# Designing a minibinder against an ImmA/IrrE family metallo-endopeptidase

The target is an ImmA/IrrE family metallo-endopeptidase.

Target sequence: MNVKTLVETYKTANPFTLADNLGIEYHYVDFPDKLKGRIVVDDEEPIILLNESIKETPMKYFVMGHELKHALDHSDLLGYYSLCYGGKGKLEREANDFAEELMYYFQKEIA

Starting binder sequence: QLRIRVIRVKDPNGTTVIIIIVGPEVDKDKNIKTPRINIYDKKTGDREYLISYYKRPLDDLSDVDVEVELPNGGTATVTLKN

The two are predicted to dock like this:
Amino acid sequence: MNVKTLVETYKTANPFTLADNLGIEYHYVDFPDKLKGRIVVDDEEPIILLNESIKETPMKYFVMGHELKHALDHSDLLGYYSLCYGGKGKLEREANDFAEELMYYFQKEIA
Amino acid sequence: QLRIRVIRVKDPNGTTVIIIIVGPEVDKDKNIKTPRINIYDKKTGDREYLISYYKRPLDDLSDVDVEVELPNGGTATVTLKN
């Protein structure tokens, strides 16, 4: 699902509101500083985990957008792509591209 | 490589409590640090930390059972693995 379609469907580019509307669970957790966010799969459902350290920073929006792409489009594929040459890098680029585009809409929304 | 486990348990009131275990980590002295344990009350979404502070040598591969108190009563046993 692309960014434009999500924003038009749910009337927001806020990734936290999008996760709520999509029924995607997320939590802030105590992570080492290097790890800003991660997706995990529990009982075949994606869960977005965010580092508590970014909670009070604007970085949380980009990181949430990045993990949201993984939750939507990559959660069933992560095991498969970890076995493929270059597959993991591709998924990370897709998540970054998604987050960058989502933040473009979000910045306009909050201006 | 950082391991993450998700455990869902019911408290005595039937409320789902979500436990997220991050770790273990290895410190600079090659000891295994206690994993970070996050406990969430699904009703309120509040996070509580349980910090059971111990260090183990890197070659200690024993599982350790930790009993954690749930926010609204009851306990759960969490197995910490190296």
């Amino acid at each position: 699902m692309n960014v434009k379609t999500l924003v038009e469907t749910y009337k927001t580019a806020n990734p936290f509101t999008l996760a709520d509307n999509l029924g995607i669970e997320y939590h802030y957790v105590d992570f080492p500083d290097k790890l800003k966010g991660r997706i995990v799969v529990d009982d075949e459902e994606p869960i977005i985990l965010l580092n508590e350290s970014i909670k009070e920073t604007p970085m949380k929006y980009f990181v949430m957008g990045h993990e949201l792409k993984h939750a939507l489009d990559h959660s069933d594929l992560l095991g498969y792509y970890s076995l493929c040459y270059g597959g993991k890098g591709k998924l990370e680029r897709e998540a970054n591209d998604f987050a960058e585009e989502l933040m473009y809409y979000f910045q306009k929304e909050i201006a | 490589q950082l391991r993450i486990r998700v455990i869902r348990v019911k408290d005595p009131n039937g409320t789902t409590v979500i436990i997220i275990i991050v770790g273990p980590e290895v410190d600079k002295d090659k000891n295994i640090k206690t994993p970070r344990i996050n406990i969430y009350d699904k009703k309120t979404g509040d996070r509580e930390y349980l910090i059971s502070y111990y260090k183990r040598p890197l070659d200690d591969l024993s599982d350790v059972d930790v009993e954690v108190e749930l926010p609204n009563g009851g306990t759960a046993t969490v197995t910490l693995k190296n």

All structures here are computed models, and the effects on binding are estimates drawn from them that no experiment has tested.

## Candidate 1

Problem: The starting binder is the running best. What happens when it receives I18D/R36Q/R47E?

Solution: The candidate underperforms in silico by a wide margin. It has no reliable pose, so only the old contacts offer clues. Binder R36 forms a salt bridge with target D30, binder R47 forms one with target E52, and binder I18 grazes target E25 and H27. Removing arginines and adding carboxylates probably suits this acidic surface poorly, though no single mutation can be blamed.

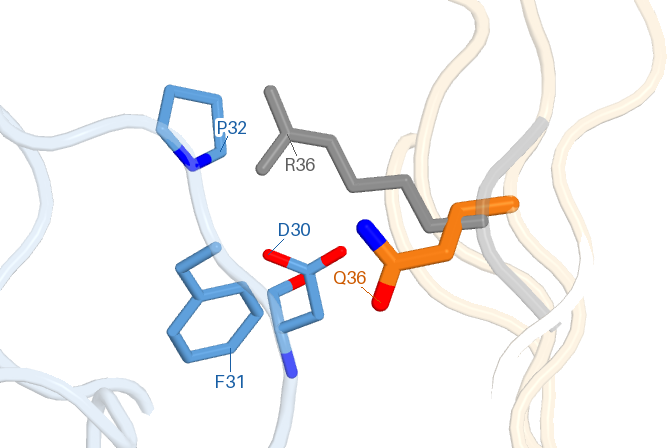
R36Q laid onto the earlier design's pose, with the old side chain in gray, the new one in orange and target D30, F31 and P32 in blue. Only one of the repeated predictions is pictured each time, with dashes for its possible hydrogen bonds; some don't hold up in repeat predictions, and the text doesn't count them.

## Candidate 2

Problem: How does I18V/V22I/Y40I compare with the starting binder?

Solution: It is far superior by the score and becomes the running best. On binder strand 2, the longer I22 keeps its contact with target F31 and also reaches V29, while V18 stays at the fringe of target E25 and H27. On strand 5, I40 rests against target H27 but gives up the tyrosine's contact with V29 and hydrogen bond to the Y28 backbone. Fuller hydrophobic packing at position 22 is a plausible contributor, but its effect is not isolated.

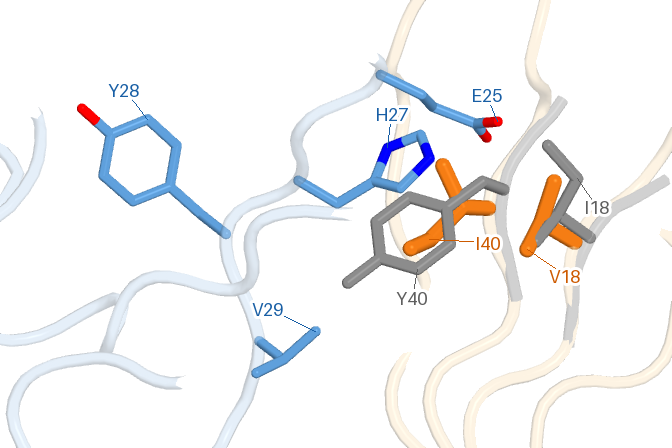
Y40I and I18V beside target E25, H27, Y28 and V29.

## Candidate 3

Problem: What does L2F/I22F/N38M do to the new running best?

Solution: The result is far inferior by the score, and the binder cannot be placed with confidence. In the running best, loop residue L2 lies against target P32, I22 covers target V29 and F31, and N38 hydrogen-bonds to the backbone of target D30. The phenylalanines may be too bulky for these sites, and methionine is a poor substitute for a polar amide.

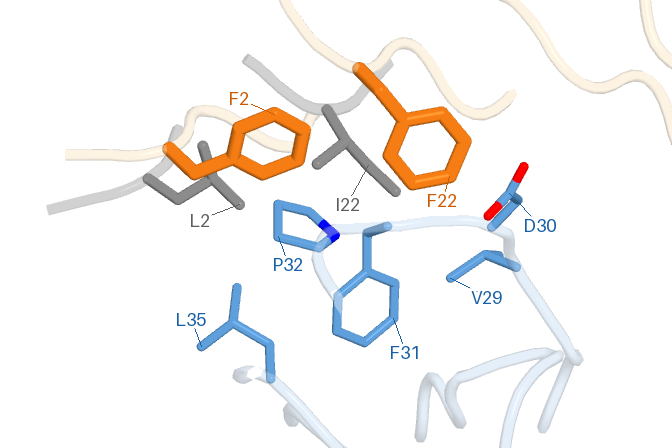
L2F and I22F with target V29, D30, F31, P32 and L35.

## Candidate 4

Problem: V26I/I40Y/L50K returns tyrosine to position 40 and changes two residues with no steady target contact. How does it fare?

Solution: It underperforms the running best in silico. Yet binder Y40 recovers its hydrogen bond to the backbone of target Y28, K50 on strand 6 pairs with target D30, and binder D46 gains a salt bridge with target K55. These contacts do not explain the decline, and they show that added interactions need not improve a design.

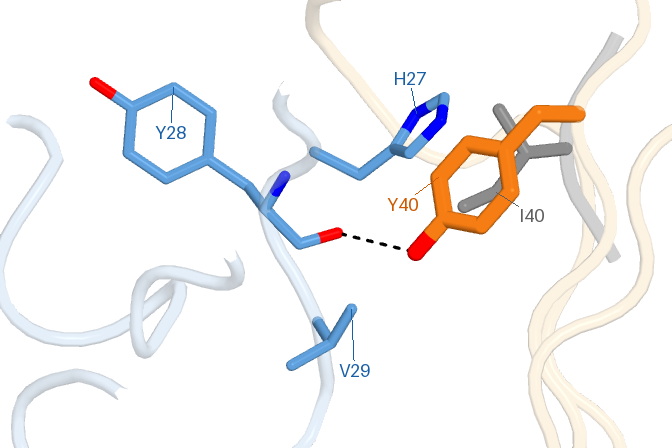
I40Y next to target H27, Y28 and V29.

## Candidate 5

Problem: What is the effect of L2I/N38I/T77P?

Solution: The candidate underperforms heavily in silico, with no dependable pose. Isoleucine branches closer to the backbone than the leucine that meets target P32, and at position 38 it puts a nonpolar group beside the backbone of target D30. T77 has no lasting target contact, but proline could disrupt its strand, strand 8. Either the interface or the fold may be at fault.

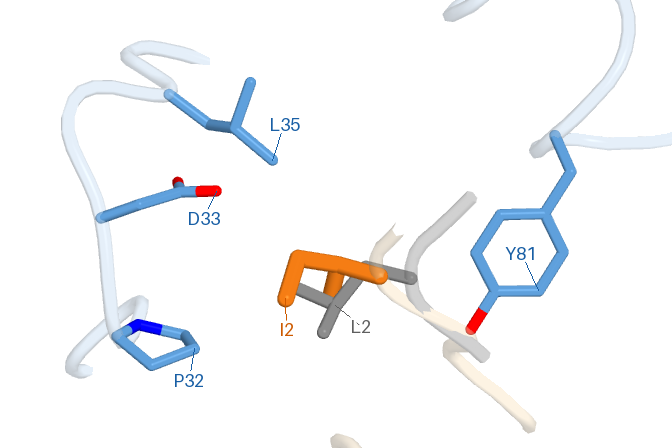
L2I with target P32, D33, L35 and Y81.

## Candidate 6

Problem: R47E alone reverses a charge on binder strand 6. What follows?

Solution: By the score, it is inferior to the running best. The arginine's salt bridge with target E52 gives way to a close approach of like charges. The glutamate does pair with target K55, but binder R36 loses its hydrogen bond to the backbone of target F31. The new pairing apparently fails to compensate, suggesting that this site prefers a positive charge.

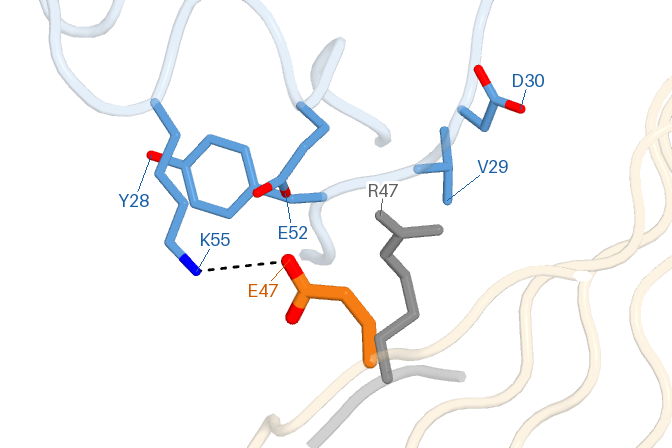
R47E among target Y28, V29, D30, E52 and K55.

## Candidate 7

Problem: How does the running best respond to R8N/R47N/Y49N?

Solution: The candidate is far inferior by the score. It adopts a different pose, in which position 8 on strand 1 leaves its salt bridges with target E25 and D42 and meets target P32 and the D30 backbone. N47 loses the bridge to target E52, and position 49 has no steady contact before or after. The arginines probably help set the binder's orientation.

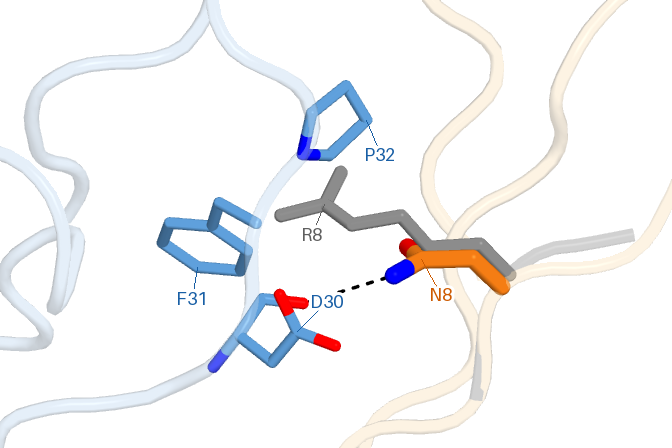
R8N near target D30, F31 and P32, with the old binder laid onto the new pose.

## Candidate 8

Problem: R36W/I40F/K42R enlarges three side chains. What is the outcome?

Solution: In silico it underperforms severely, and its placement is uncertain. Binder R36, on strand 5, normally lies along target D30, F31 and P32, pairing with the aspartate and hydrogen-bonding to the F31 backbone. Tryptophan cannot supply that charge, which makes it a likely cause, although the ring at position 40 may also crowd target H27.

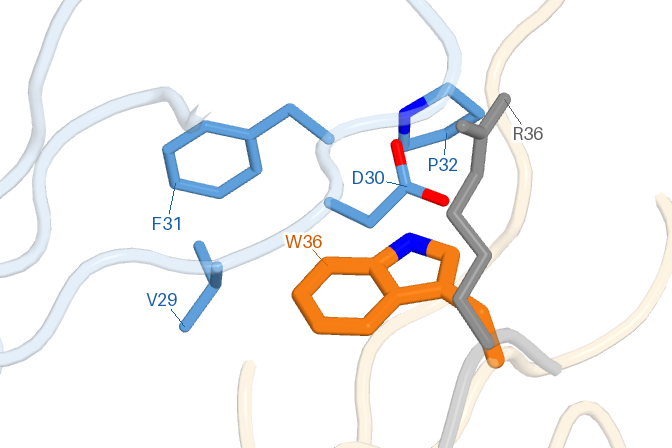
R36W with target V29, D30, F31 and P32.

## Candidate 9

Problem: Where does L2E/I4M/I22T stand against the running best?

Solution: It is inferior by the score, and greatly so. Binder I4, on strand 1, nestles among target F31, R38, V40 and L49, whereas methionine retains only F31 and R38. Binder E2 lets go of target P32. T22 keeps its neighbours and adds a hydrogen bond to the backbone of target D30, but binder R47 loses its salt bridge. Thinner hydrophobic packing is a reasonable explanation for much of the loss.

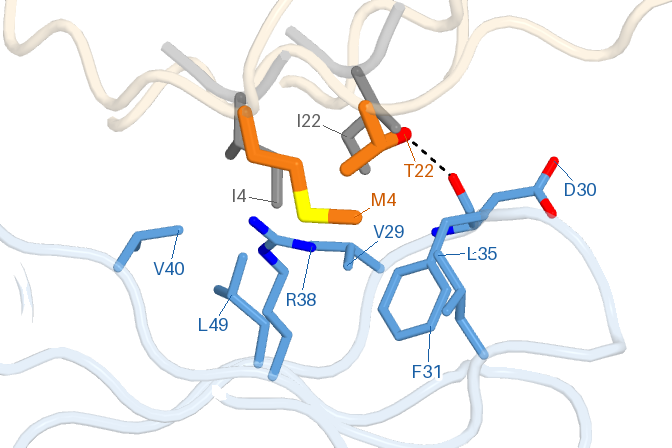
I4M and I22T with target V29, D30, F31, R38, V40 and L49.

## Candidate 10

Problem: What comes of I4Y/R8I/I40L?

Solution: This candidate underperforms by a large margin in silico. No trustworthy pose emerges. Tyrosine may be too large for the site that binder I4 fills near target V40 and L49, and isoleucine at position 8 cannot form salt bridges with target E25 and D42. The share due to I40L, beside target H27, is unknown.

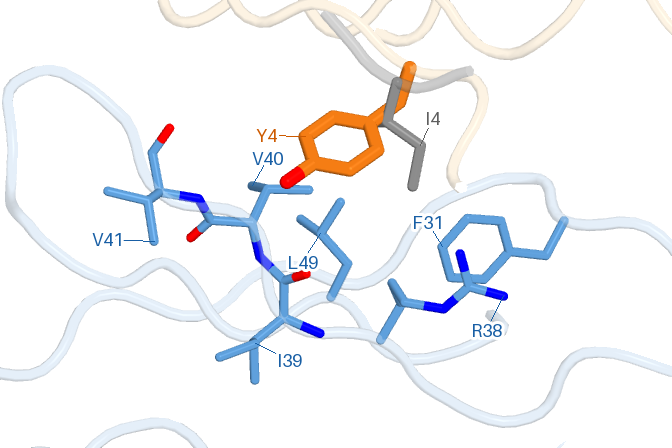
I4Y laid onto the earlier design's pose, among target F31, R38, V40 and L49.

## Candidate 11

Problem: What does the loop mutation K42R do by itself?

Solution: It is about level with the running best by the score and is not kept. Lysine only brushes target E25, while arginine lies against it and forms a salt bridge. Such a pair at the edge of an interface may earn little because water competes for both charges. The result also suggests that the trouble in candidate 8 comes mainly from its other mutations.

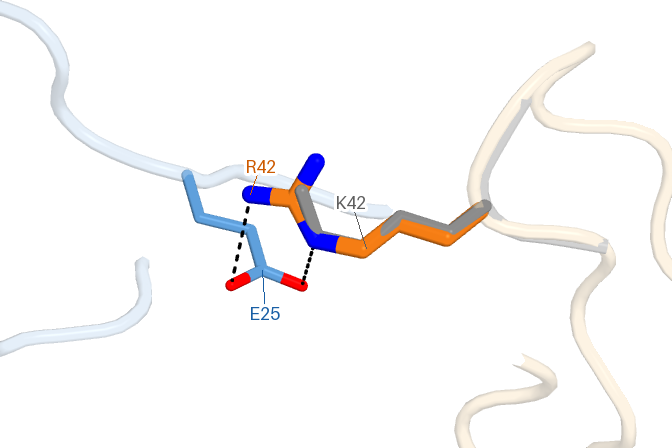
K42R beside target E25.

## Candidate 12

Problem: N38S shortens a polar side chain on binder strand 5. How does it compare?

Solution: It outperforms the running best in silico and is carried forward. Like asparagine, serine touches target V29 and hydrogen-bonds to the D30 backbone. The contacts change elsewhere: binder R47 now lies against target Y28 and K55, despite the lysine's like charge. The smaller residue may let the surfaces settle together while preserving the hydrogen bond.

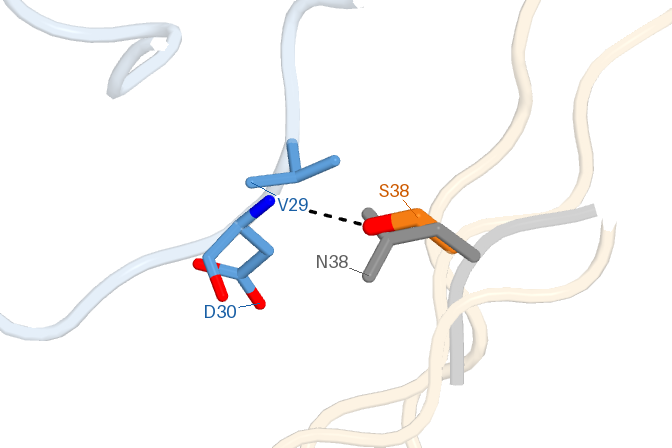
N38S with target V29 and D30.

## Candidate 13

Problem: With S38 in place, what is the effect of G45P?

Solution: The candidate is far inferior by the score. Neither residue at this strand 6 position has steady contact with the target, but nearby binder R47 loses its packing against target Y28 and its salt bridge with target E52. Proline restricts the backbone and lacks an amide hydrogen, so it probably distorts the strand that presents R47.

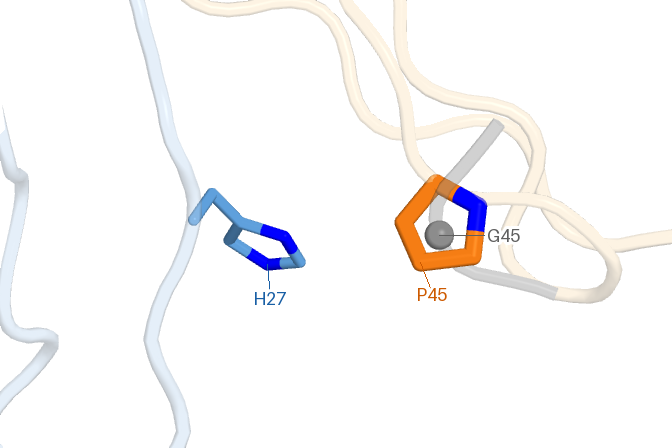
G45P with target H27.

## Candidate 14

Problem: P12A/N13D/K42M alters only binder loops. How does it fare?

Solution: It underperforms sharply in silico. Positions 12 and 13 remain without steady target contact, while M42 leans on target H27 instead of skimming E25. Elsewhere, binder I4 and I20 lose target L49, and binder I21 and P24 enter the interface. The hydrophobic packing seems to have slipped, though this candidate cannot show which mutation is responsible.

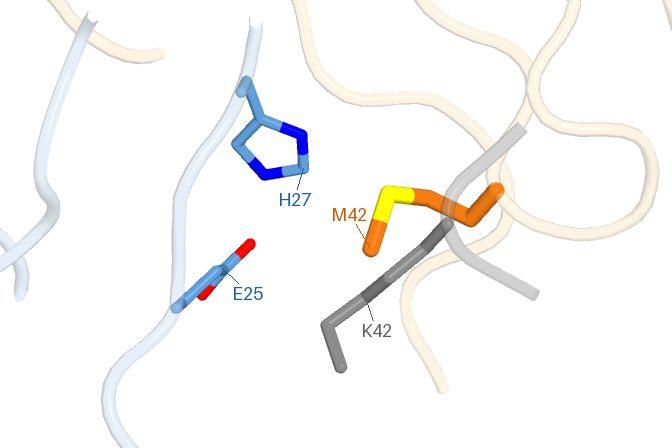
K42M near target E25 and H27.

## Candidate 15

Problem: What happens with K42M alone?

Solution: By the score, it is far inferior to the running best. The binder takes a different pose, with M42 against target P32 and L35. Since arginine is tolerated here, a positive charge near target E25 may help maintain the orientation, or an exposed methionine may favor a competing one. Even a residue with faint contacts can matter.

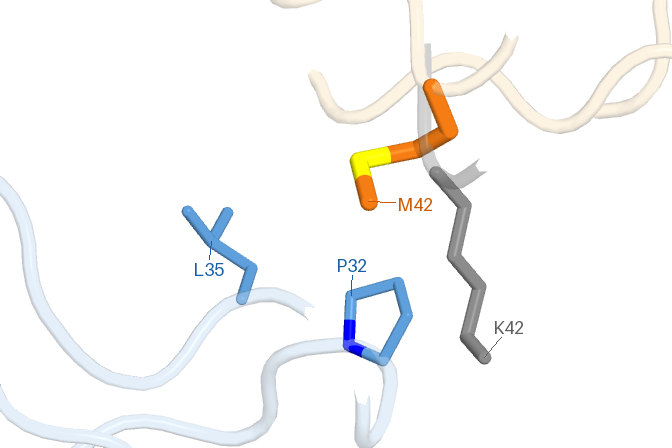
K42M near target P32 and L35, with the old binder laid onto the new pose.

## Candidate 16

Problem: How does R47E/E48L/S52E, in strand 6 and the following loop, affect the binder?

Solution: The candidate greatly underperforms the running best in silico. Position 47 loses its contacts with target Y28, E52 and K55, and binder Y49 comes away from target V29 and D30. Binder L48 touches target E52 but cannot complement its charge, and the binder's new E52 finds no steady partner. This agrees with candidate 6, although the larger loss cannot be assigned to R47E alone.

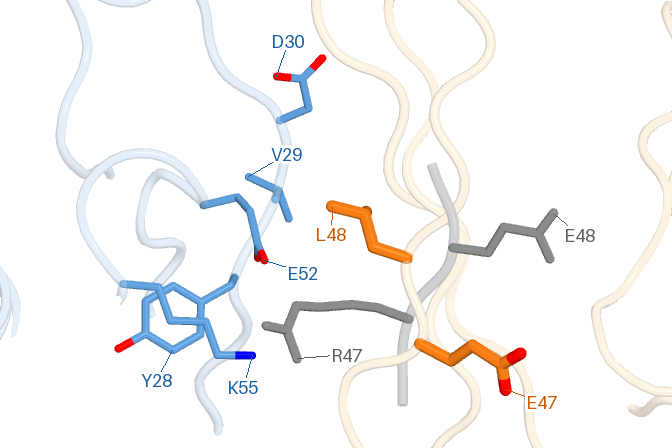
R47E and E48L with target Y28, V29, D30, E52 and K55.

## Candidate 17

Problem: K33T/I51A/K55Q changes one binder residue on strand 4 and two in a loop. What is the result?

Solution: It is superior by the score and becomes the running best. None of these positions has steady target contact before or after, and the only gain is binder E25 resting against target P32. The contacts do little to explain the improvement, which may come indirectly from the binder's shape or surface.

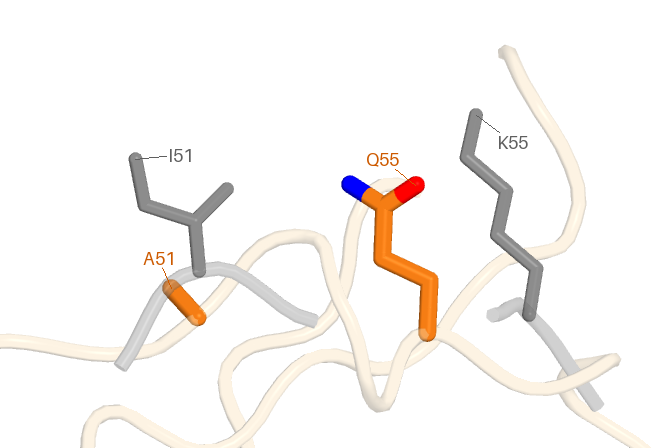
I51A and K55Q, with no target residue close enough to be drawn.

## Candidate 18

Problem: How does R8H/E25V/K42G compare with this running best?

Solution: It underperforms in silico, by a long way. Binder H8 hydrogen-bonds to target E25 but lacks the arginine's salt bridges with target E25 and D42. G42 drops the lysine's contact with target E25, while binder V25 still meets target P32. Loss of positive charge beside the acidic patch is a likely cause.

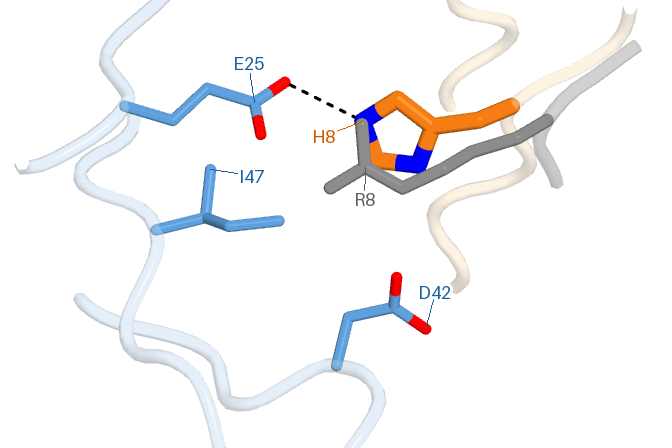
R8H with target E25, D42 and I47.

## Candidate 19

Problem: What does R8H do on its own?

Solution: The single mutation is far inferior by the score. Again a hydrogen bond to target E25 replaces the salt bridges, and binder V6 loses contact with target D42. Binder K42 now pairs with target E25, without making up the difference. Histidine is shorter and mostly neutral, so arginine's reach and charge appear important here.

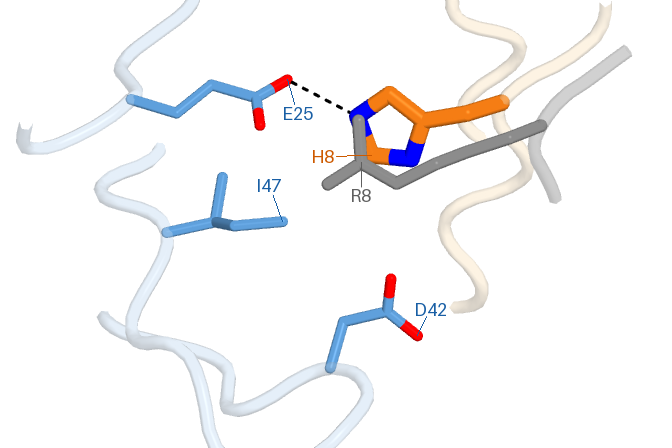
R8H as a single mutation, beside target E25, D42 and I47.

## The overall best and what the predictions favor

Candidate 17 is the overall best. It carries I18V/V22I/K33T/N38S/Y40I/I51A/K55Q, far outperforms the starting binder in silico, and has a confidently predicted interface.

Final binder sequence: QLRIRVIRVKDPNGTTVVIIIIGPEVDKDKNITTPRISIIDKKTGDREYLASYYQRPLDDLSDVDVEVELPNGGTATVTLKN

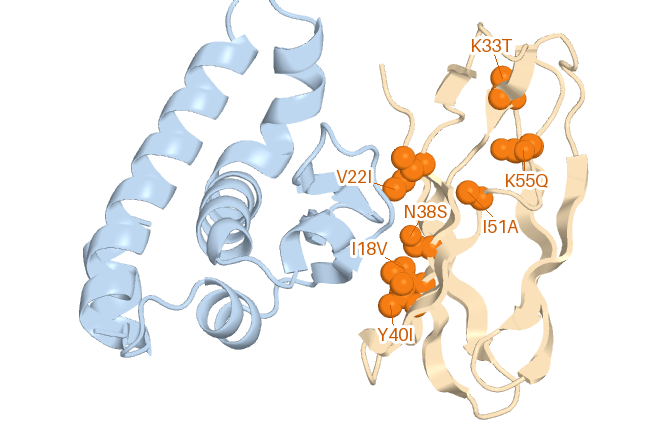
The whole final complex, with the target in pale blue, the binder in pale orange and the side chains that differ from the start as orange spheres.

The predictions favor a centre of medium-sized aliphatic side chains. Binder I4, V6, I20 and I22 cover target V29, F31, V40, I47 and L49, flanked by L2 on target P32 and I40 on target H27. At binder position 38 they favor a small polar residue, serine, that keeps the hydrogen bond to the backbone of target D30.

Around this centre they favor positive charges facing the target's acids: binder R8 with target E25 and D42, R36 with target D30, and R47 with target E52, which binder Y49 also hydrogen-bonds to. Lysine and arginine serve about equally at binder position 42.

The clearest changes to avoid, because each underperforms alone, are histidine at binder position 8, methionine at 42, proline at 45 and glutamate at 47. Aromatic residues at positions 2, 4, 22, 36 and 40, and polar ones at 2 and 22, also look unfavorable in the predictions, although that evidence comes only from combined mutations.